User: The target is an excisionase family DNA binding protein from Acidobacteriaceae.

Target sequence: MEKKSAGSVRSRTNRPVHLEPLYDSHEVAAQYRISEKSLHRWARMGMIPAVKCGRLWRFRKSAIDRWMNSRIAS

Starting nanobody, numbered sequentially: QVQLQESGGGLVQPGGSLRLSCAASGSVSSILINGWYRQAPGKQRELVAAILRSGYRKYADSVKGRFTISRDNAKNTVYLQMNSLKPEDTAVYYCTALDEDDLGDYWGQGTQVTVSS

The two are predicted to dock like this:
């Protein structure tokens, strides 16, 4: 799911105010030009913040951006 | 495995320019992040600039507007264009690479940059 701005989330009651979309491995791989194979390997080994939803890996955008930033600084 | 070789360091007057090069060899297609770090005597090593495979670039505040990182994928070479050099830029400059396959950090041996009148 893609959010454009704070104002795009309207009319919905009871929804958490700061809902963050979960990206699949294809979306993260495309954004950072990482192979999906590497991304799945890192998630499986606990080397990157990831959430397993059934058979699929999901990623919080904020967590991935912070992780990438930490690799830049390290 | 990635091997990195810096070049382009030297002595330059304040206000001058230098262009550092970092030639990569080995498993170059697996490089995810290239970076430049520097260390002056008695100081901690600090990030100067980084460039991701995606093209995103990050700079230390102290060099923004003066230094530019770039990458030539055909030559497997990363550059640091350093303009408006100051004495406080004096340091050994190291290029780095983060390898996607093992998430390992690889470092060159460093090149000395000295800014002095």
């Amino acid at each position: 799911m893609e959010k454009k701005s704070a104002g795009s989330v309207r009319s919905r009651t009871n929804r958490p105010v700061h809902l963050e979309p979960l990206y699949d491995s294809h979306e993260v791989a495309a954004q950072y030009r990482i192979s999906e194979k590497s991304l799945h390997r890192w998630a499986r080994m606990g080397m990157i913040p990831a959430v397993k939803c059934g058979r699929l890996w999901r990623f919080r955008k904020s967590a991935i951006d912070r992780w990438m930033n930490s690799r830049i600084a390290s | 495995q990635v091997q990195l070789q810096e070049s382009g360091g030297g002595l330059v007057q304040p206000g001058g320019s230098l262009r550092l090069s970092c030639a990569a060899s080995g498993s170059v297609s697996s490089i995810l992040i290239n970076g430049w770090y520097r260390q002056a005597p008695g100081k901690q090593r600090e990030l100067v600039a980084a460039i991701l495979r995606s093209g995103y670039r990050k700079y230390a505040d102290s060099v923004k507007g003066r230094f530019t990182i770039s990458r030539d994928n055909a030559k497997n070479t990363v550059y640091l264009q350093m303009n408006s050099l100051k004495p406080e830029d004096t340091a050994v400059y190291y290029c780095t690479a983060l390898d996607e396959d093992d998430l390992g950090d690889y470092w060159g041996q460093g090149t000395q940059v000295t800014v002095s009148s």

Expert: Every structure and outcome here is a computer prediction, with no lab measurement behind it.

User: What does S54N do in the binder's CDR2?

Expert: S54 rests against the target's Y32. The variant comes out ahead in the prediction and becomes the parent. N54 keeps that contact, reaches the target's R33 and hydrogen-bonds to the backbone of Q31. The longer amide probably bridges a gap that serine cannot.

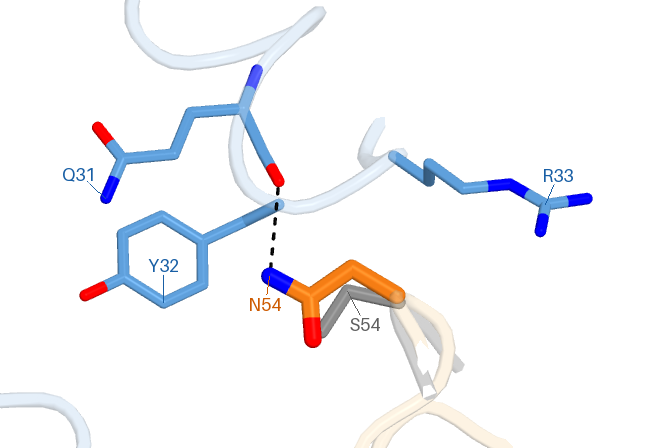
S54N beside the target's Q31, Y32 and R33, with the old side chain gray, the new one orange and target residues blue. Throughout, dashed lines are the polar contacts of just the one model drawn; some don't hold up in repeat predictions, and the text doesn't count them.

User: What about L32I in CDR1 with E100R in CDR3?

Expert: Both original residues touch the target's I34. E100 also lies against its S38 and W42 and hydrogen-bonds to S35 and S38. The pair is predicted to weaken binding greatly, and no reliable pose emerges. Arginine may suit these hydrogen-bond donors poorly, but either substitution could be responsible.

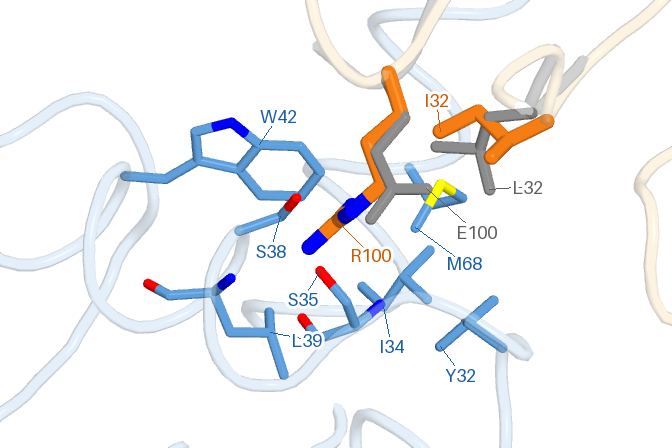
L32I and E100R overlaid on the parent's pose, near the target's I34, S35, S38 and W42.

User: And Y56F with L103Y?

Expert: Y56, in CDR2, has no consistent target contact. L103, in CDR3, nestles against the target's W42, M47 and W67, and its backbone hydrogen-bonds to R71. This is a far poorer predicted binder, with no dependable placement. Tyrosine might crowd that hydrophobic patch, though its effect is not separated from that of Y56F.

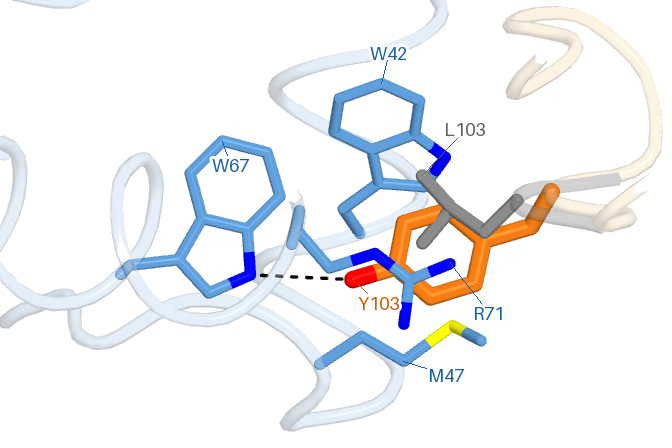
L103Y with the target's W42, M47, W67 and R71.

User: How does R53Y with D105Y fare?

Expert: R53, in CDR2, lies along the target's R33 and forms hydrogen bonds with it, involving both backbones. D105, in CDR3, hydrogen-bonds to the target's S74. The variant falls far behind in the prediction, and its pose is uncertain. Two rigid rings may disturb these polar contacts, but neither can be singled out.

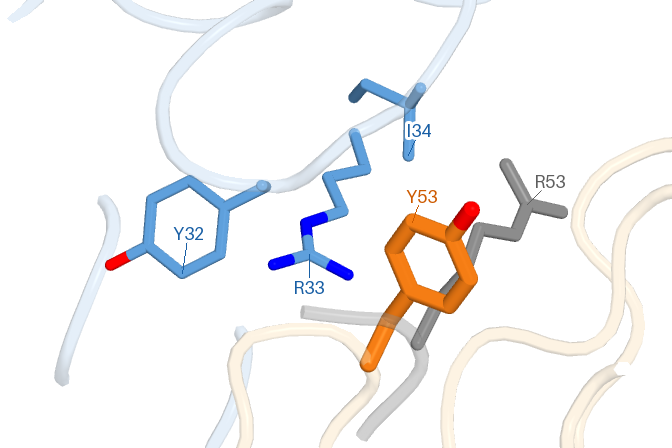
R53Y next to the target's Y32, R33 and I34.

User: What happens with N54F?

Expert: N54 touches the target's Y32 and R33 and bonds to the Q31 backbone. The substitution is predicted to weaken binding. F54 still touches both side chains but cannot make the hydrogen bond, and the binder's L52 loses contact with Y32. With serine and phenylalanine both behind asparagine, that backbone bond looks valuable.

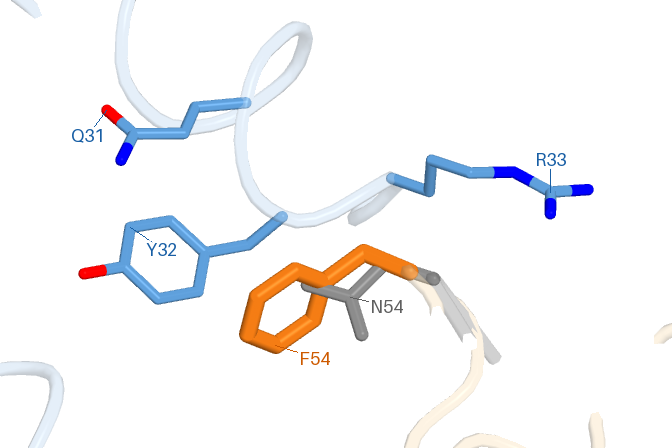
N54F alongside the target's Q31, Y32 and R33.

User: What of L32F together with L103W?

Expert: The binder's L32 leans on the target's I34, and L103 on W42, M47 and W67. The prediction puts this variant far behind and settles on no pose. Both replacements are hydrophobic but bulkier, so crowding at either site is plausible.

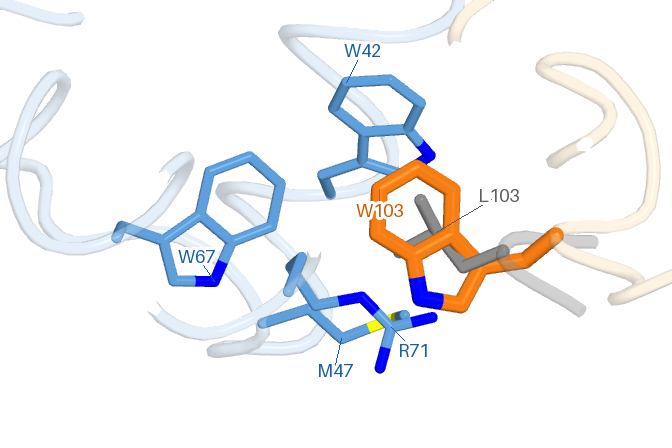
L103W among the target's W42, M47, W67 and R71.

User: And L98S with L103T, both in CDR3?

Expert: L98 lies against the target's R71, while L103 covers the patch around W42. Predicted binding weakens sharply, with no trustworthy pose. Small polar side chains probably bury less surface than the leucines, although the loss cannot be divided between them.

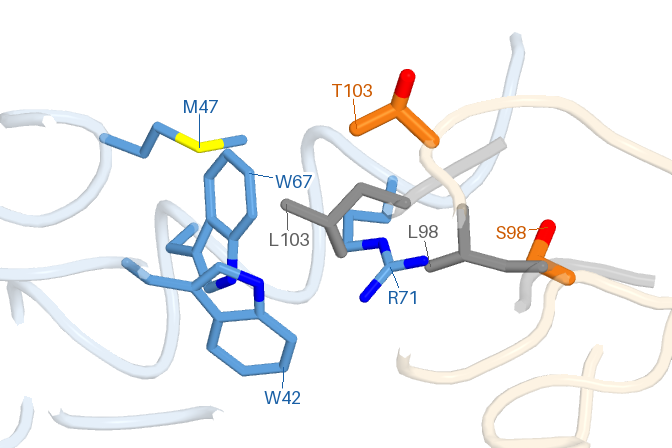
L98S and L103T with the target's W42, M47, W67 and R71.

User: What does E100H with D101S give?

Expert: E100 hydrogen-bonds to the target's S35 and S38, and the backbone of neighboring D101 bonds to the target's R41. The result is a much poorer predicted binder that the model cannot place reliably. Removing two negative charges near an arginine may hurt, as may losing glutamate's hydrogen bonds.

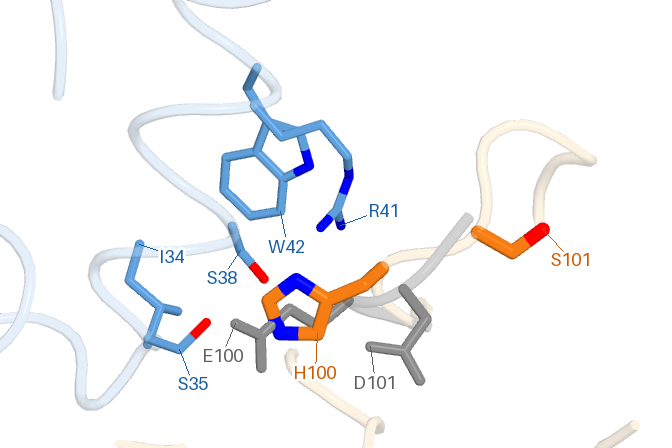
E100H and D101S superimposed on the parent's pose, by the target's S35, S38, R41 and W42.

User: What about I33Q alone, in CDR1?

Expert: The binder's I33 sits against the target's R71 and I72. The variant comes out far behind in the prediction, without a convincing pose. Polar glutamine is probably a poor partner for I72 and the hydrocarbon stretch of R71.

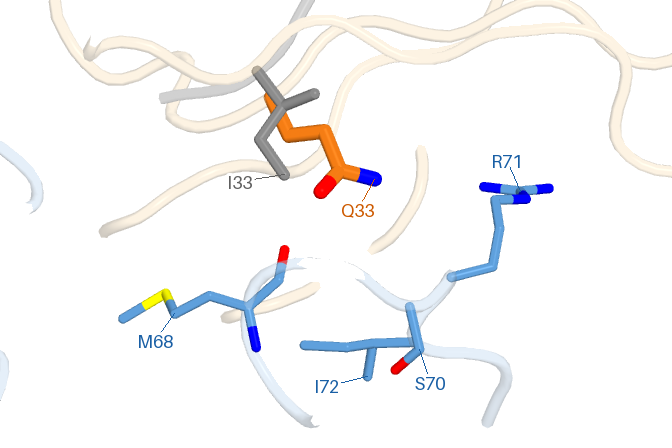
I33Q facing the target's M68, R71 and I72.

User: How about K58Y in CDR2?

Expert: K58 touches the target's I72. This substitution is predicted to weaken binding substantially. Y58 still touches I72, so the contacts do not explain the loss.

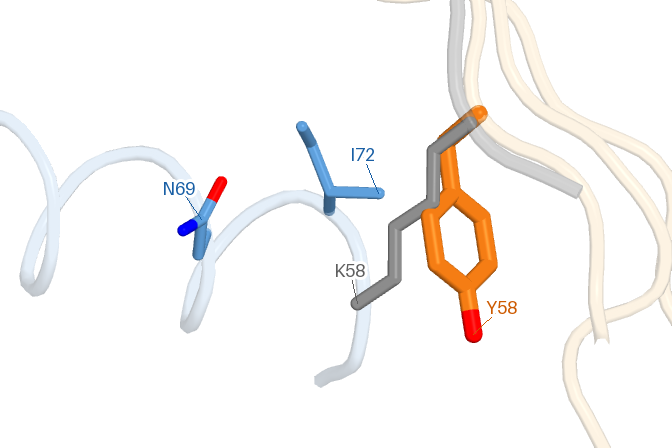
K58Y near the target's N69 and I72.

User: And Y56R?

Expert: Y56 has no steady partner on the target. The variant is a poorer predicted binder. R56 only grazes the target's Y32 and D65, apparently forming no firm salt bridge, and the reason for the decline is unclear.

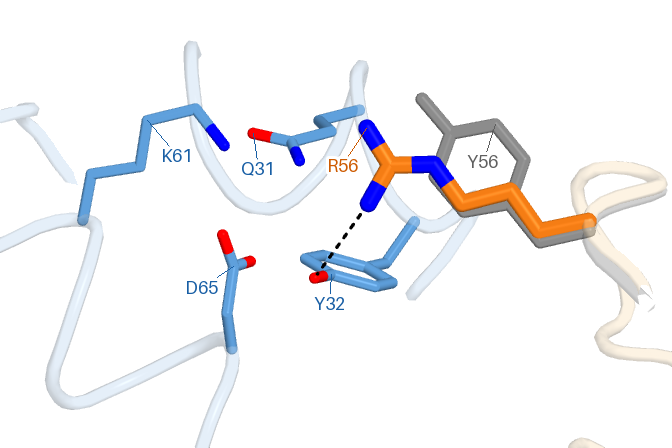
Y56R with the target's Q31, Y32, K61 and D65.

User: What happens when L32I is paired with I33V?

Expert: The binder's L32 contacts the target's I34, and its I33 contacts R71 and I72. The pair lands far behind in the prediction. I32 keeps the I34 contact, but V33 reaches only I72. Meanwhile, the binder's E100 loses a hydrogen bond to S35 and its close fit against S38. Even conservative CDR1 substitutions may therefore shift how CDR3 sits, though neither is isolated here.

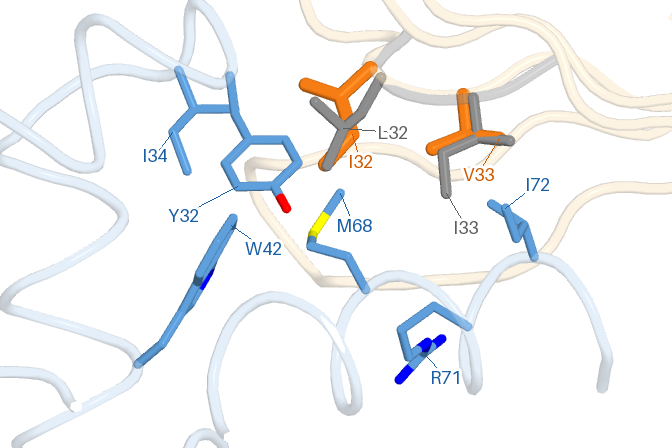
L32I and I33V against the target's I34, R71 and I72.

User: What about D101W with L103F?

Expert: D101 bonds through its backbone to the target's R41. L103 touches W42, M47 and W67, with a backbone bond to R71. Binding is predicted to be much weaker. W101 keeps its backbone bond and adds contact with R41, while F103 holds the hydrophobic patch but loses the R71 bond. Elsewhere, the binder's E100 gains a backbone bond to W42, and its L52 leaves the target's M68. The larger rings may displace the binder, but the contacts give no clear cause.

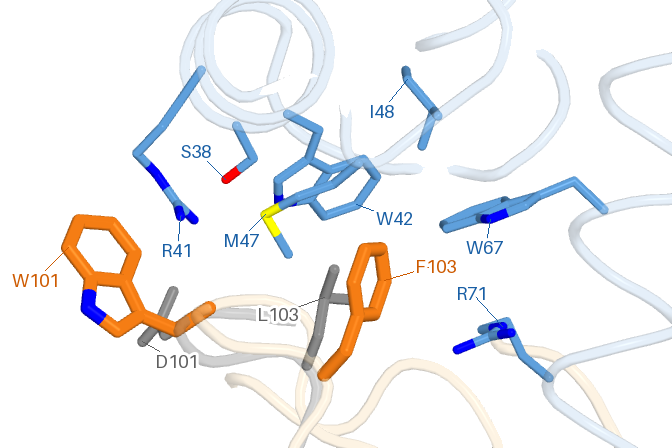
D101W and L103F beside the target's R41, W42, M47, W67 and R71.

User: How does L32M do by itself?

Expert: The binder's L32 rests on the target's I34. The variant is a far poorer predicted binder, and its placement is unreliable. Methionine is also hydrophobic, so leucine's particular branched shape seems to matter.

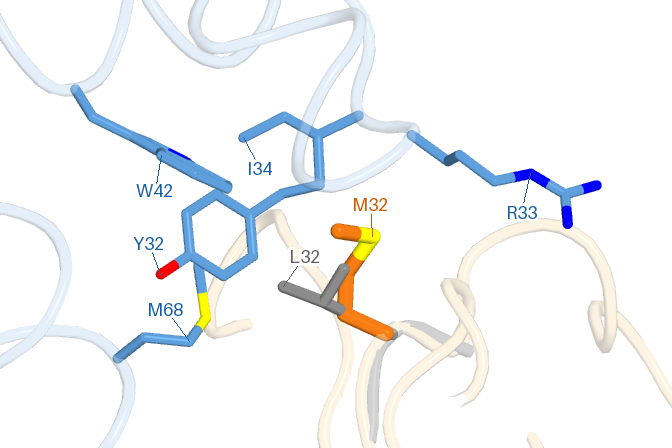
L32M laid over the parent's pose, near the target's Y32, I34, W42 and M68.

User: And E100S?

Expert: E100 touches the target's I34, S38 and W42 and hydrogen-bonds to S38 and to both the side chain and backbone of S35. The substitution comes out far behind in the prediction. S100 retains only W42, touching it and bonding to it through the binder's backbone. Glutamate's reach and carboxylate probably sustain the hydrogen-bond network, which would also fit the losses in the arginine and histidine variants.

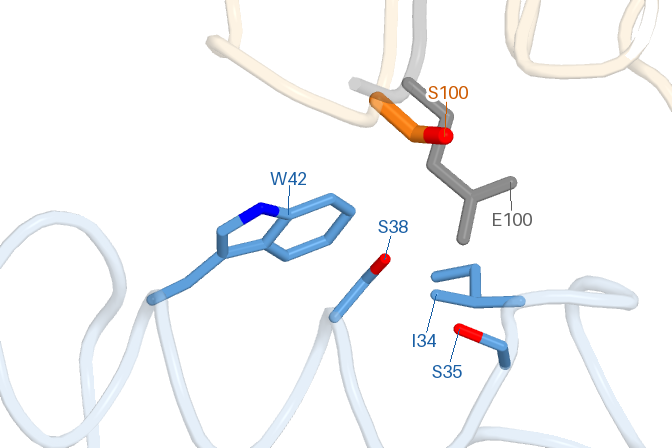
E100S with the target's I34, S35, S38 and W42.

User: What does N34S with D105K do?

Expert: The binder's N34, in CDR1, makes no lasting target contact, and D105 hydrogen-bonds to the target's S74. The pair is predicted to strengthen binding, and both substitutions are carried forward. S34 also lacks a steady contact, while K105 lies against S74 and bonds to its backbone. The binder's framework Y37 gains a bond to the target's A73 backbone, although L103 loses its bond to R71. S74 ends the modelled chain, so lysine may suit its terminal carboxylate better than aspartate does. N34S could also help indirectly, and neither substitution is tested alone.

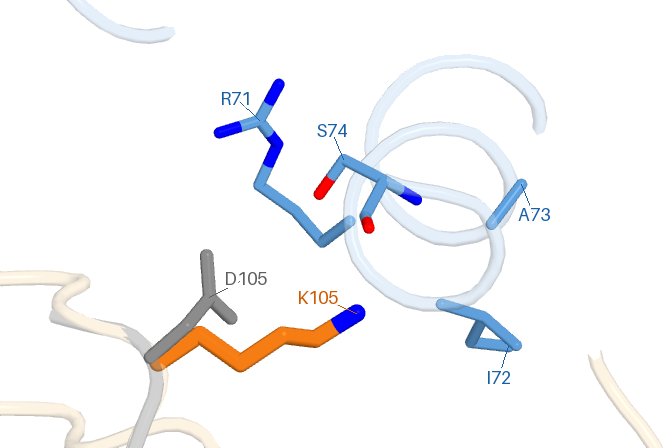
D105K next to the target's R71, I72, A73 and S74.

User: Which design is best overall?

Expert: The one carrying N34S, S54N and D105K. It is a far better predicted binder than the starting nanobody, and its interface is modelled with confidence.

Final sequence: QVQLQESGGGLVQPGGSLRLSCAASGSVSSILISGWYRQAPGKQRELVAAILRNGYRKYADSVKGRFTISRDNAKNTVYLQMNSLKPEDTAVYYCTALDEDDLGKYWGQGTQVTVSS

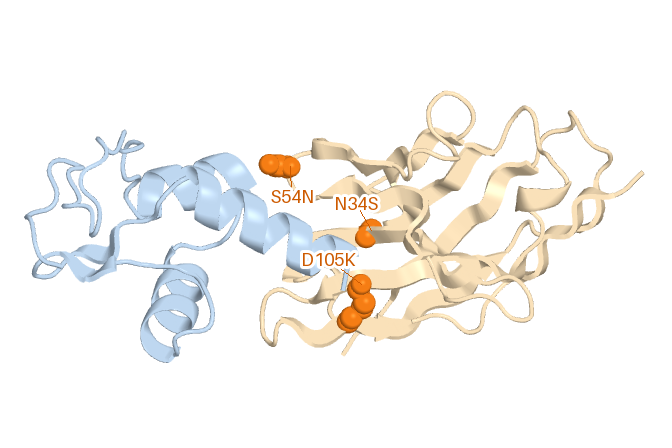
The whole final complex, with the target pale blue, the binder pale orange and side chains that differ from the start as orange spheres.

User: What does this target want from a binder?

Expert: The predictions favor closely fitting aliphatic side chains on its hydrophobic surface. The binder's L32 meets the target's I34 and M68, I33 meets R71 and I72, and L103 meets W42, M47 and W67. The binder's L47, L52 and L98 extend this packing, though none is varied alone.

Around that core, the predictions favor well-placed hydrogen-bonding groups. Glutamate at binder position 100 engages the target's S35 and S38, and asparagine at 54 reaches the Q31 backbone. The binder's R53 holds the target's R33, the D101 backbone holds R41, and K58 bonds to N69 in the final model. The binder's Y37 and K105 grip the backbone at the target's C-terminal end, with lysine favored in combination with N34S.

The single substitutions argue against methionine at binder position 32, glutamine at 33, phenylalanine at 54, arginine at 56, tyrosine at 58 and serine at 100. Every variant replacing L103 also falls far behind, although always with a second substitution. Overall, the predictions favor preserving the shape of the core and refining polar contacts at its edges, rather than adding aromatic bulk.